Substitutions in a minibinder against a bacterial glycosyltransferase 2-like domain

Target, a bacterial glycosyltransferase 2-like domain-containing protein: MMPKIDVIIPVFNRPELVKEAIQSVLDQTYPNVEIIVVNDGSTDNTSAVLDSFHKKIRVIHQKNKGVSAARNTGIANSNAPWIAFLDSDDIWLPEKLSLQMAFLEKHPQAEICQTEEIWMKAGKRLFPKKNTKNDPE

Starting minibinder, 66 residues: MKKKNFIMRKRSKILYEEKGDYIFLYVKDGDKIKVYKIPKDGDFAVLISIEDGNLSPEEVQKKLNQ

The site centres on two target strands, Trp82 to Phe85 and Ile112 to Gln114. The binder's first strand, Phe6 to Arg9, forms backbone hydrogen bonds with both, while its second strand meets the target helix bearing Arg71 and Ile75. All structures and effects on binding here are computed, not measured. The starting design serves as the current lead until a mutant replaces it.

The binding call for K3Y is no predicted change. Binder loop residue Lys3 only grazes target Asp87, Asp90 and Glu117, whereas tyrosine rests against target Asp90 and Trp119. The added contact brings no evident benefit, and Lys3 stays.

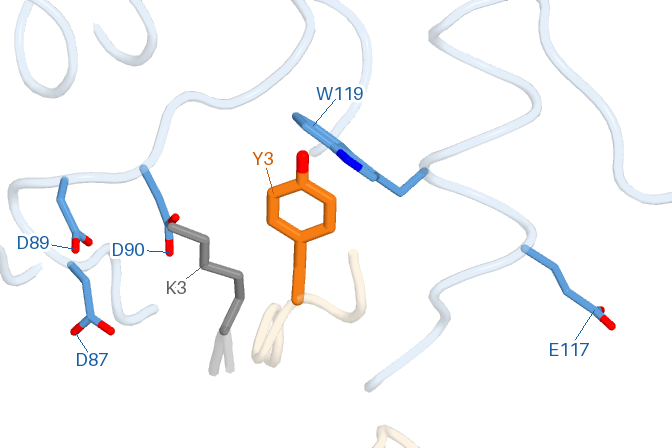
K3Y near target Asp87, Asp90, Glu117 and Trp119, with the old side chain gray, the new one orange and target residues blue. In every panel, a dashed line is a polar contact in that particular model; the text goes by what most predictions agree on, which may be fewer bonds.

The M1H/F6W change hurts predicted binding and is dropped. Binder Met1 brushes target Asp89, while Phe6 sits against target Phe85, Ile112 and Gln114. The mutant cannot be placed reliably. Tryptophan may be too bulky here, but its effect cannot be separated from that of M1H.

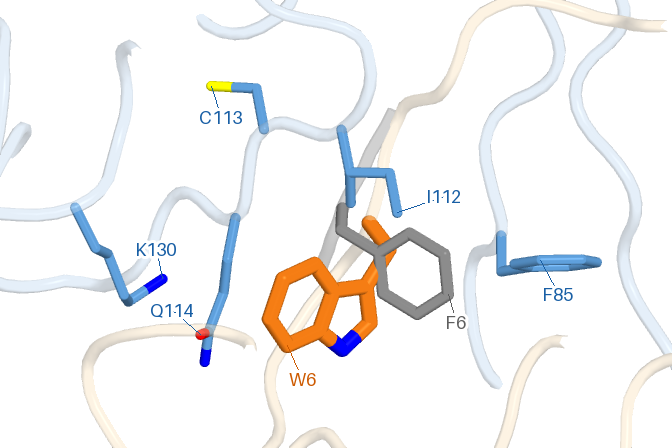
F6W beside target Phe85, Ile112 and Gln114.

Bottom line on F6L/Y16R: much poorer predicted binding. Tyr16, on the binder's second strand, contacts target Ser68 and Phe85 and hydrogen-bonds to Arg71. The mutant's contacts are uncertain, but it removes two aromatic rings from around target Phe85 and would put a positive charge near Arg71, both plausible costs.

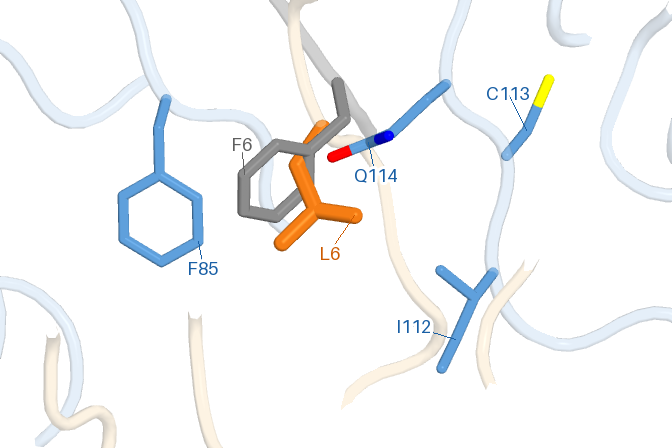
F6L beside target Phe85, Ile112 and Gln114.

The computed call for I7R/K34R/D43R is a large loss. Binder Ile7 occupies a mostly hydrophobic pocket formed by target Ile5, Trp82, Ala84, Gln100 and Cys113. Binder Asp43 forms a salt bridge with target Lys129, and binder Lys34 has no lasting contact. No dependable complex emerges, perhaps because one arginine would be buried and another repelled by Lys129.

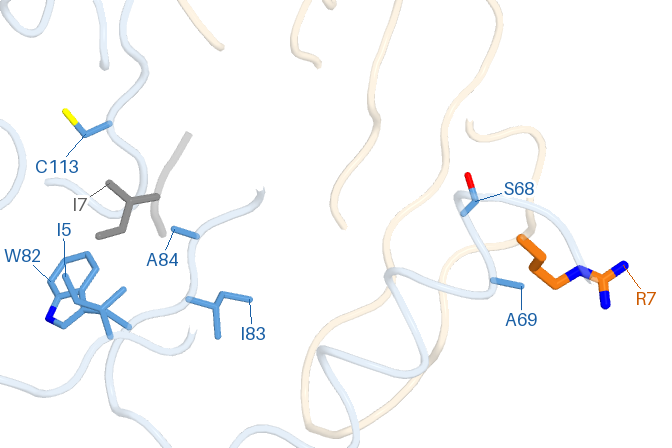
I7R, overlaid on the earlier pose, near target Ile5, Trp82, Ala84 and Cys113.

The K3N substitution helps predicted binding and becomes the current lead. The short, neutral asparagine trades lysine's glancing contacts for a hydrogen bond to target Gln114, and neighbouring binder Lys4 settles against target Asp87. Since tyrosine was neutral here, these new contacts are a likelier explanation than simple removal of the charge.

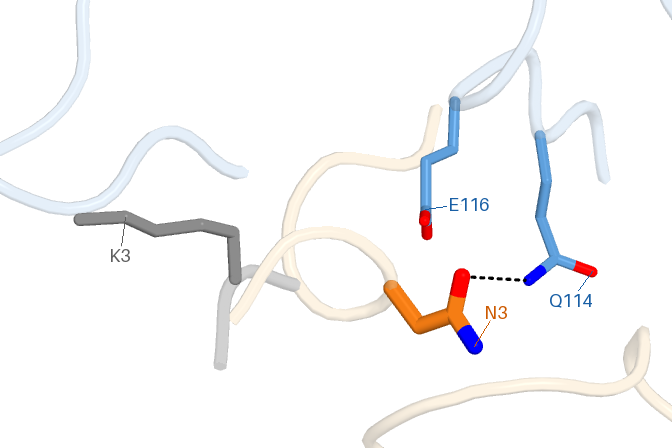
K3N near target Gln114 and Glu116, with the old binder overlaid on the new pose.

Bottom line on L15R/E18Q/A45L: much weaker predicted binding. Binder Leu15 skims target Asn72, Glu18 forms a salt bridge with target Arg71, and loop residue Ala45 touches target Asn134 while its backbone bonds to Gln114. The mutant's placement is unresolved. Losing the charge pair or crowding the loop could each contribute.

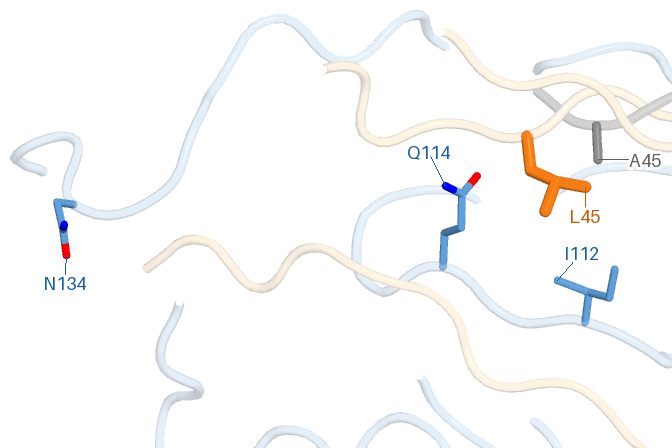
A45L near target Ile112, Gln114 and Asn134.

For I7M/M8S/D29N, the prediction is a large loss of binding. Binder Ile7 fills the pocket, Met8 covers target Ile83 and Ile112, and Asp29 lies near the like-charged target Glu111. With no trustworthy model of the mutant, one inference is that serine gives up more hydrophobic contact than any relief of repulsion repays.

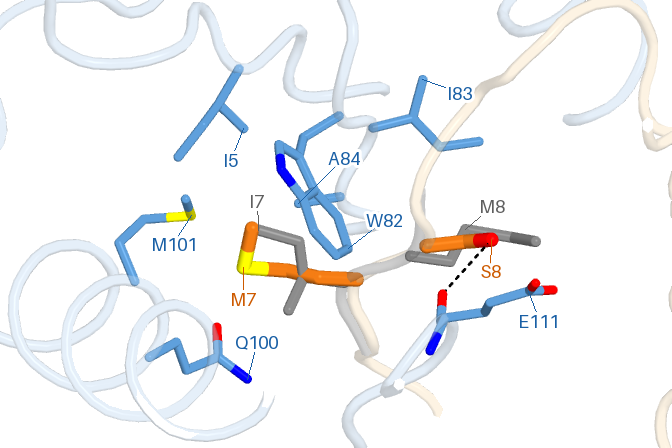
I7M/M8S among target Trp82, Ile83, Ala84 and Gln100.

The I7Y/R9Y/Y16L change badly hurts modelled binding. Binder Arg9 lies against target Trp82 and bonds to the backbones of Pro108 and Glu111. The new contacts cannot be assigned. Tyrosine may overfill the Ile7 pocket, and leucine cannot reproduce the hydrogen bond from binder Tyr16 to target Arg71.

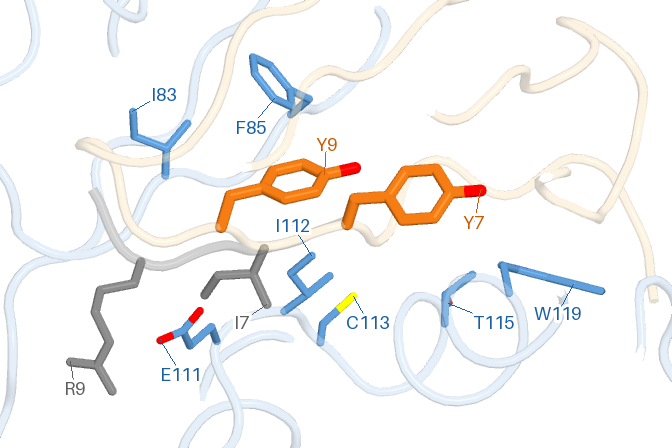
I7Y/R9Y with target Ile83, Phe85, Glu111 and Cys113.

Bottom line on K10F/F44D/L64F: improved predicted binding, and all three substitutions join the current lead. Binder Phe10 keeps lysine's contacts with target Ile75, Ser78 and Ile83 and its backbone bond to Pro81, though the hydrogen bond to Ser78 goes. A nonpolar ring probably suits those isoleucines. Binder loop residue Asp44 adds a salt bridge to target Lys129, which Phe44 merely leaned on, and position 64 has no stable contact before or after. Either interface change could account for the gain.

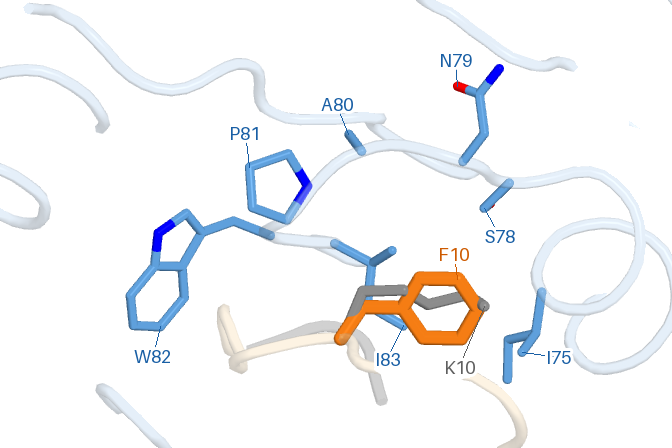
K10F beside target Ile75, Ser78, Pro81 and Ile83.

The binding call for R9W/F10Q/Y16D is a large predicted loss. The mutant has no well-defined position on the target. Glutamine is probably a poorer partner for target Ile75 and Ile83, aspartate removes the ring that met target Phe85, and tryptophan may fit badly where binder Arg9 lay along target Trp82 and Glu111.

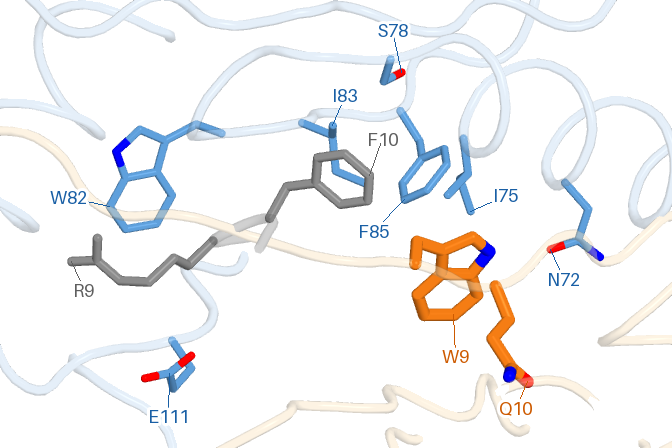
R9W/F10Q, overlaid on the earlier pose, near target Ile75, Trp82, Ile83 and Glu111.

The I7V/K40F change helps computed binding and is carried forward. Binder Val7 retains target Trp82, Gln100 and the backbone bond to Cys113, but no longer reaches Ile5 or Ala84. Binder loop position 40 makes no persistent contact as either residue. The contacts do not explain this gain.

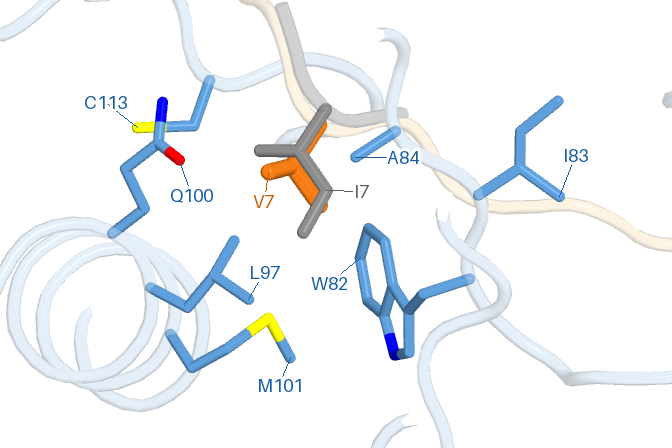
I7V among target Trp82, Ala84, Gln100 and Cys113.

Bottom line on M8I/D31N/D43E: better predicted binding, making this mutant the current lead. Binder Ile8 covers target Ile83 and Ile112 as methionine did, Glu43 keeps a backbone bond to target Gln114, and position 31 stays off the interface. Binder Asn5 gains backbone pairing with target Thr115 and Lys4 regains contact with target Asp87, while Asn3 loses its bond to Gln114. Beta-branched isoleucine may steady the strand, though this mutant does not isolate it.

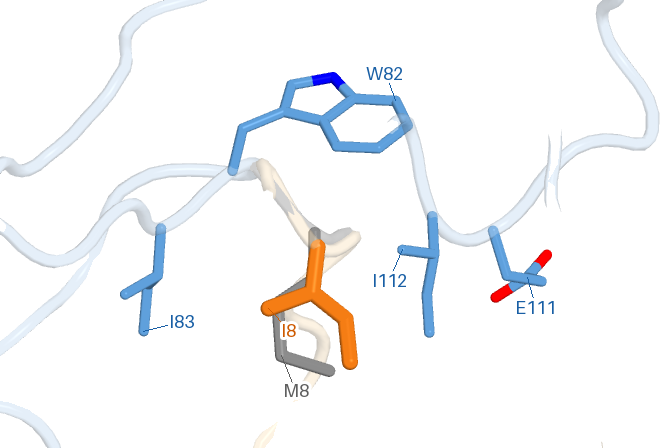
M8I beside target Ile83 and Ile112.

The computed call for I38F/E43Q is a loss. On the binder's fourth strand, Phe38 presses against target Ile112 and Gln114, which Ile38 scarcely reached. However, binder Gln43 loses the backbone bond to Gln114, and Asn5 no longer packs against target Thr115. The larger ring may disturb its neighbours more than it helps.

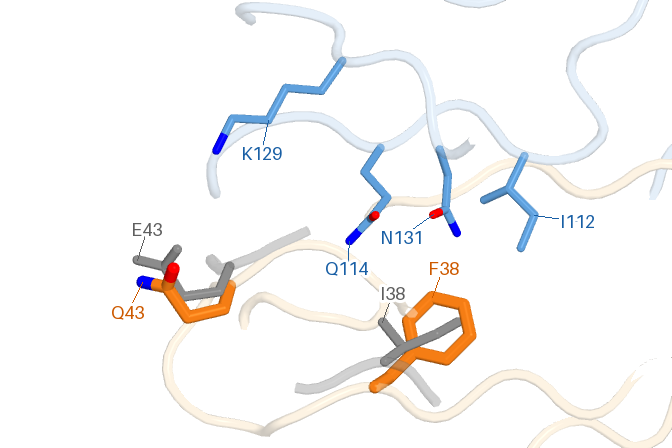
I38F/E43Q near target Ile112, Gln114 and Lys129.

The Y36A substitution hurts predicted binding. Tyr36, also on the binder's fourth strand, rests on target Ile112, which alanine cannot reach. Binder Ile8 loses Ile112 as well, suggesting that the ring holds a small hydrophobic cluster together. A regained bond from binder Arg9 to target Pro108 does not compensate.

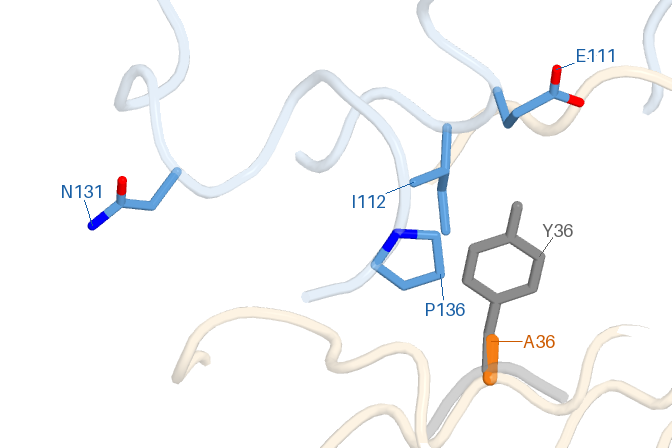
Y36A near target Glu111, Ile112 and Pro136.

Bottom line on V7G/R9M: far poorer predicted binding. The binder's first strand slips by two residues. Met9 enters the pocket vacated by Val7 and takes over the backbone bond to target Cys113, while Gly7 pairs with target Thr115 and Phe10 with target Ile83. Salt bridges to target Glu111 and Asp87 disappear. Glycine offers the pocket nothing, so methionine probably pulls the strand out of register to fill it.

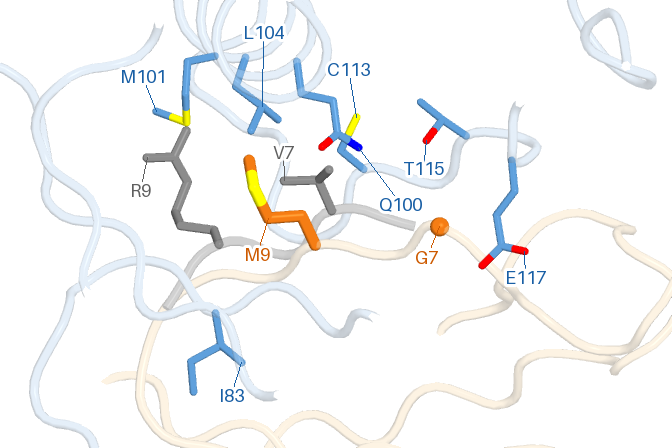
V7G/R9M near target Gln100, Cys113 and Thr115, with the old binder overlaid on the new pose.

The binding call for V7I/I14V is a predicted loss. Binder Ile7 adds contact with target Leu97, and Val14 on the second strand still meets target Ile75. Binder Lys4, however, no longer packs against target Asp87, and Asn5 loses a backbone bond to target Gln100. This fits a preference for valine at position 7, but shortening Ile14 could also be responsible.

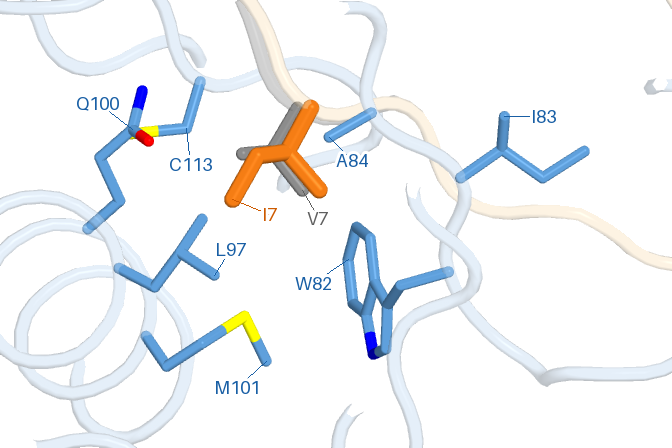
V7I among target Trp82, Leu97, Gln100 and Cys113.

The best design overall carries K3N/I7V/M8I/K10F/D31N/K40F/D43E/F44D/L64F. It has a confidently modelled interface and is predicted to bind far better than the start.

Final sequence: MKNKNFVIRFRSKILYEEKGDYIFLYVKDGNKIKVYKIPFDGEDAVLISIEDGNLSPEEVQKKFNQ

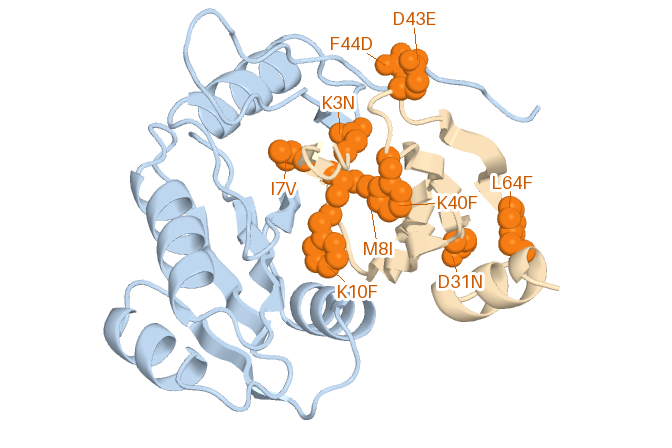
The final complex, with the target pale blue, the binder pale orange and side chains that differ from the start as orange spheres.

The predictions favor a binder whose residues 5 to 10 pair, backbone to backbone, with target Pro81, Ile83, Glu111, Cys113 and Thr115. Along this stretch, the favored design has a compact branched residue at position 7 against target Trp82, a hydrophobic residue at 8 across Ile83 and Ile112, and arginine at 9 beside Glu111. Aromatic rings surround it: binder Phe6 and Tyr16 on target Phe85, Phe10 on target Ile75 and Ile83, and Tyr36 on target Ile112. At the rim, asparagine is favored at binder position 3, and binder Lys4, Arg11, Glu18 and Asp44 complement target Asp87, Glu111, Arg71 and Lys129, respectively.

The predictions argue against trimming Tyr36. Less certainly, since these substitutions come in combinations, they also disfavor replacing Phe6 or Tyr16, putting glycine or a bulky or charged residue at 7, making 8 or 10 polar, neutralizing Glu18, and adding bulk at 38 or 45 beside target Gln114.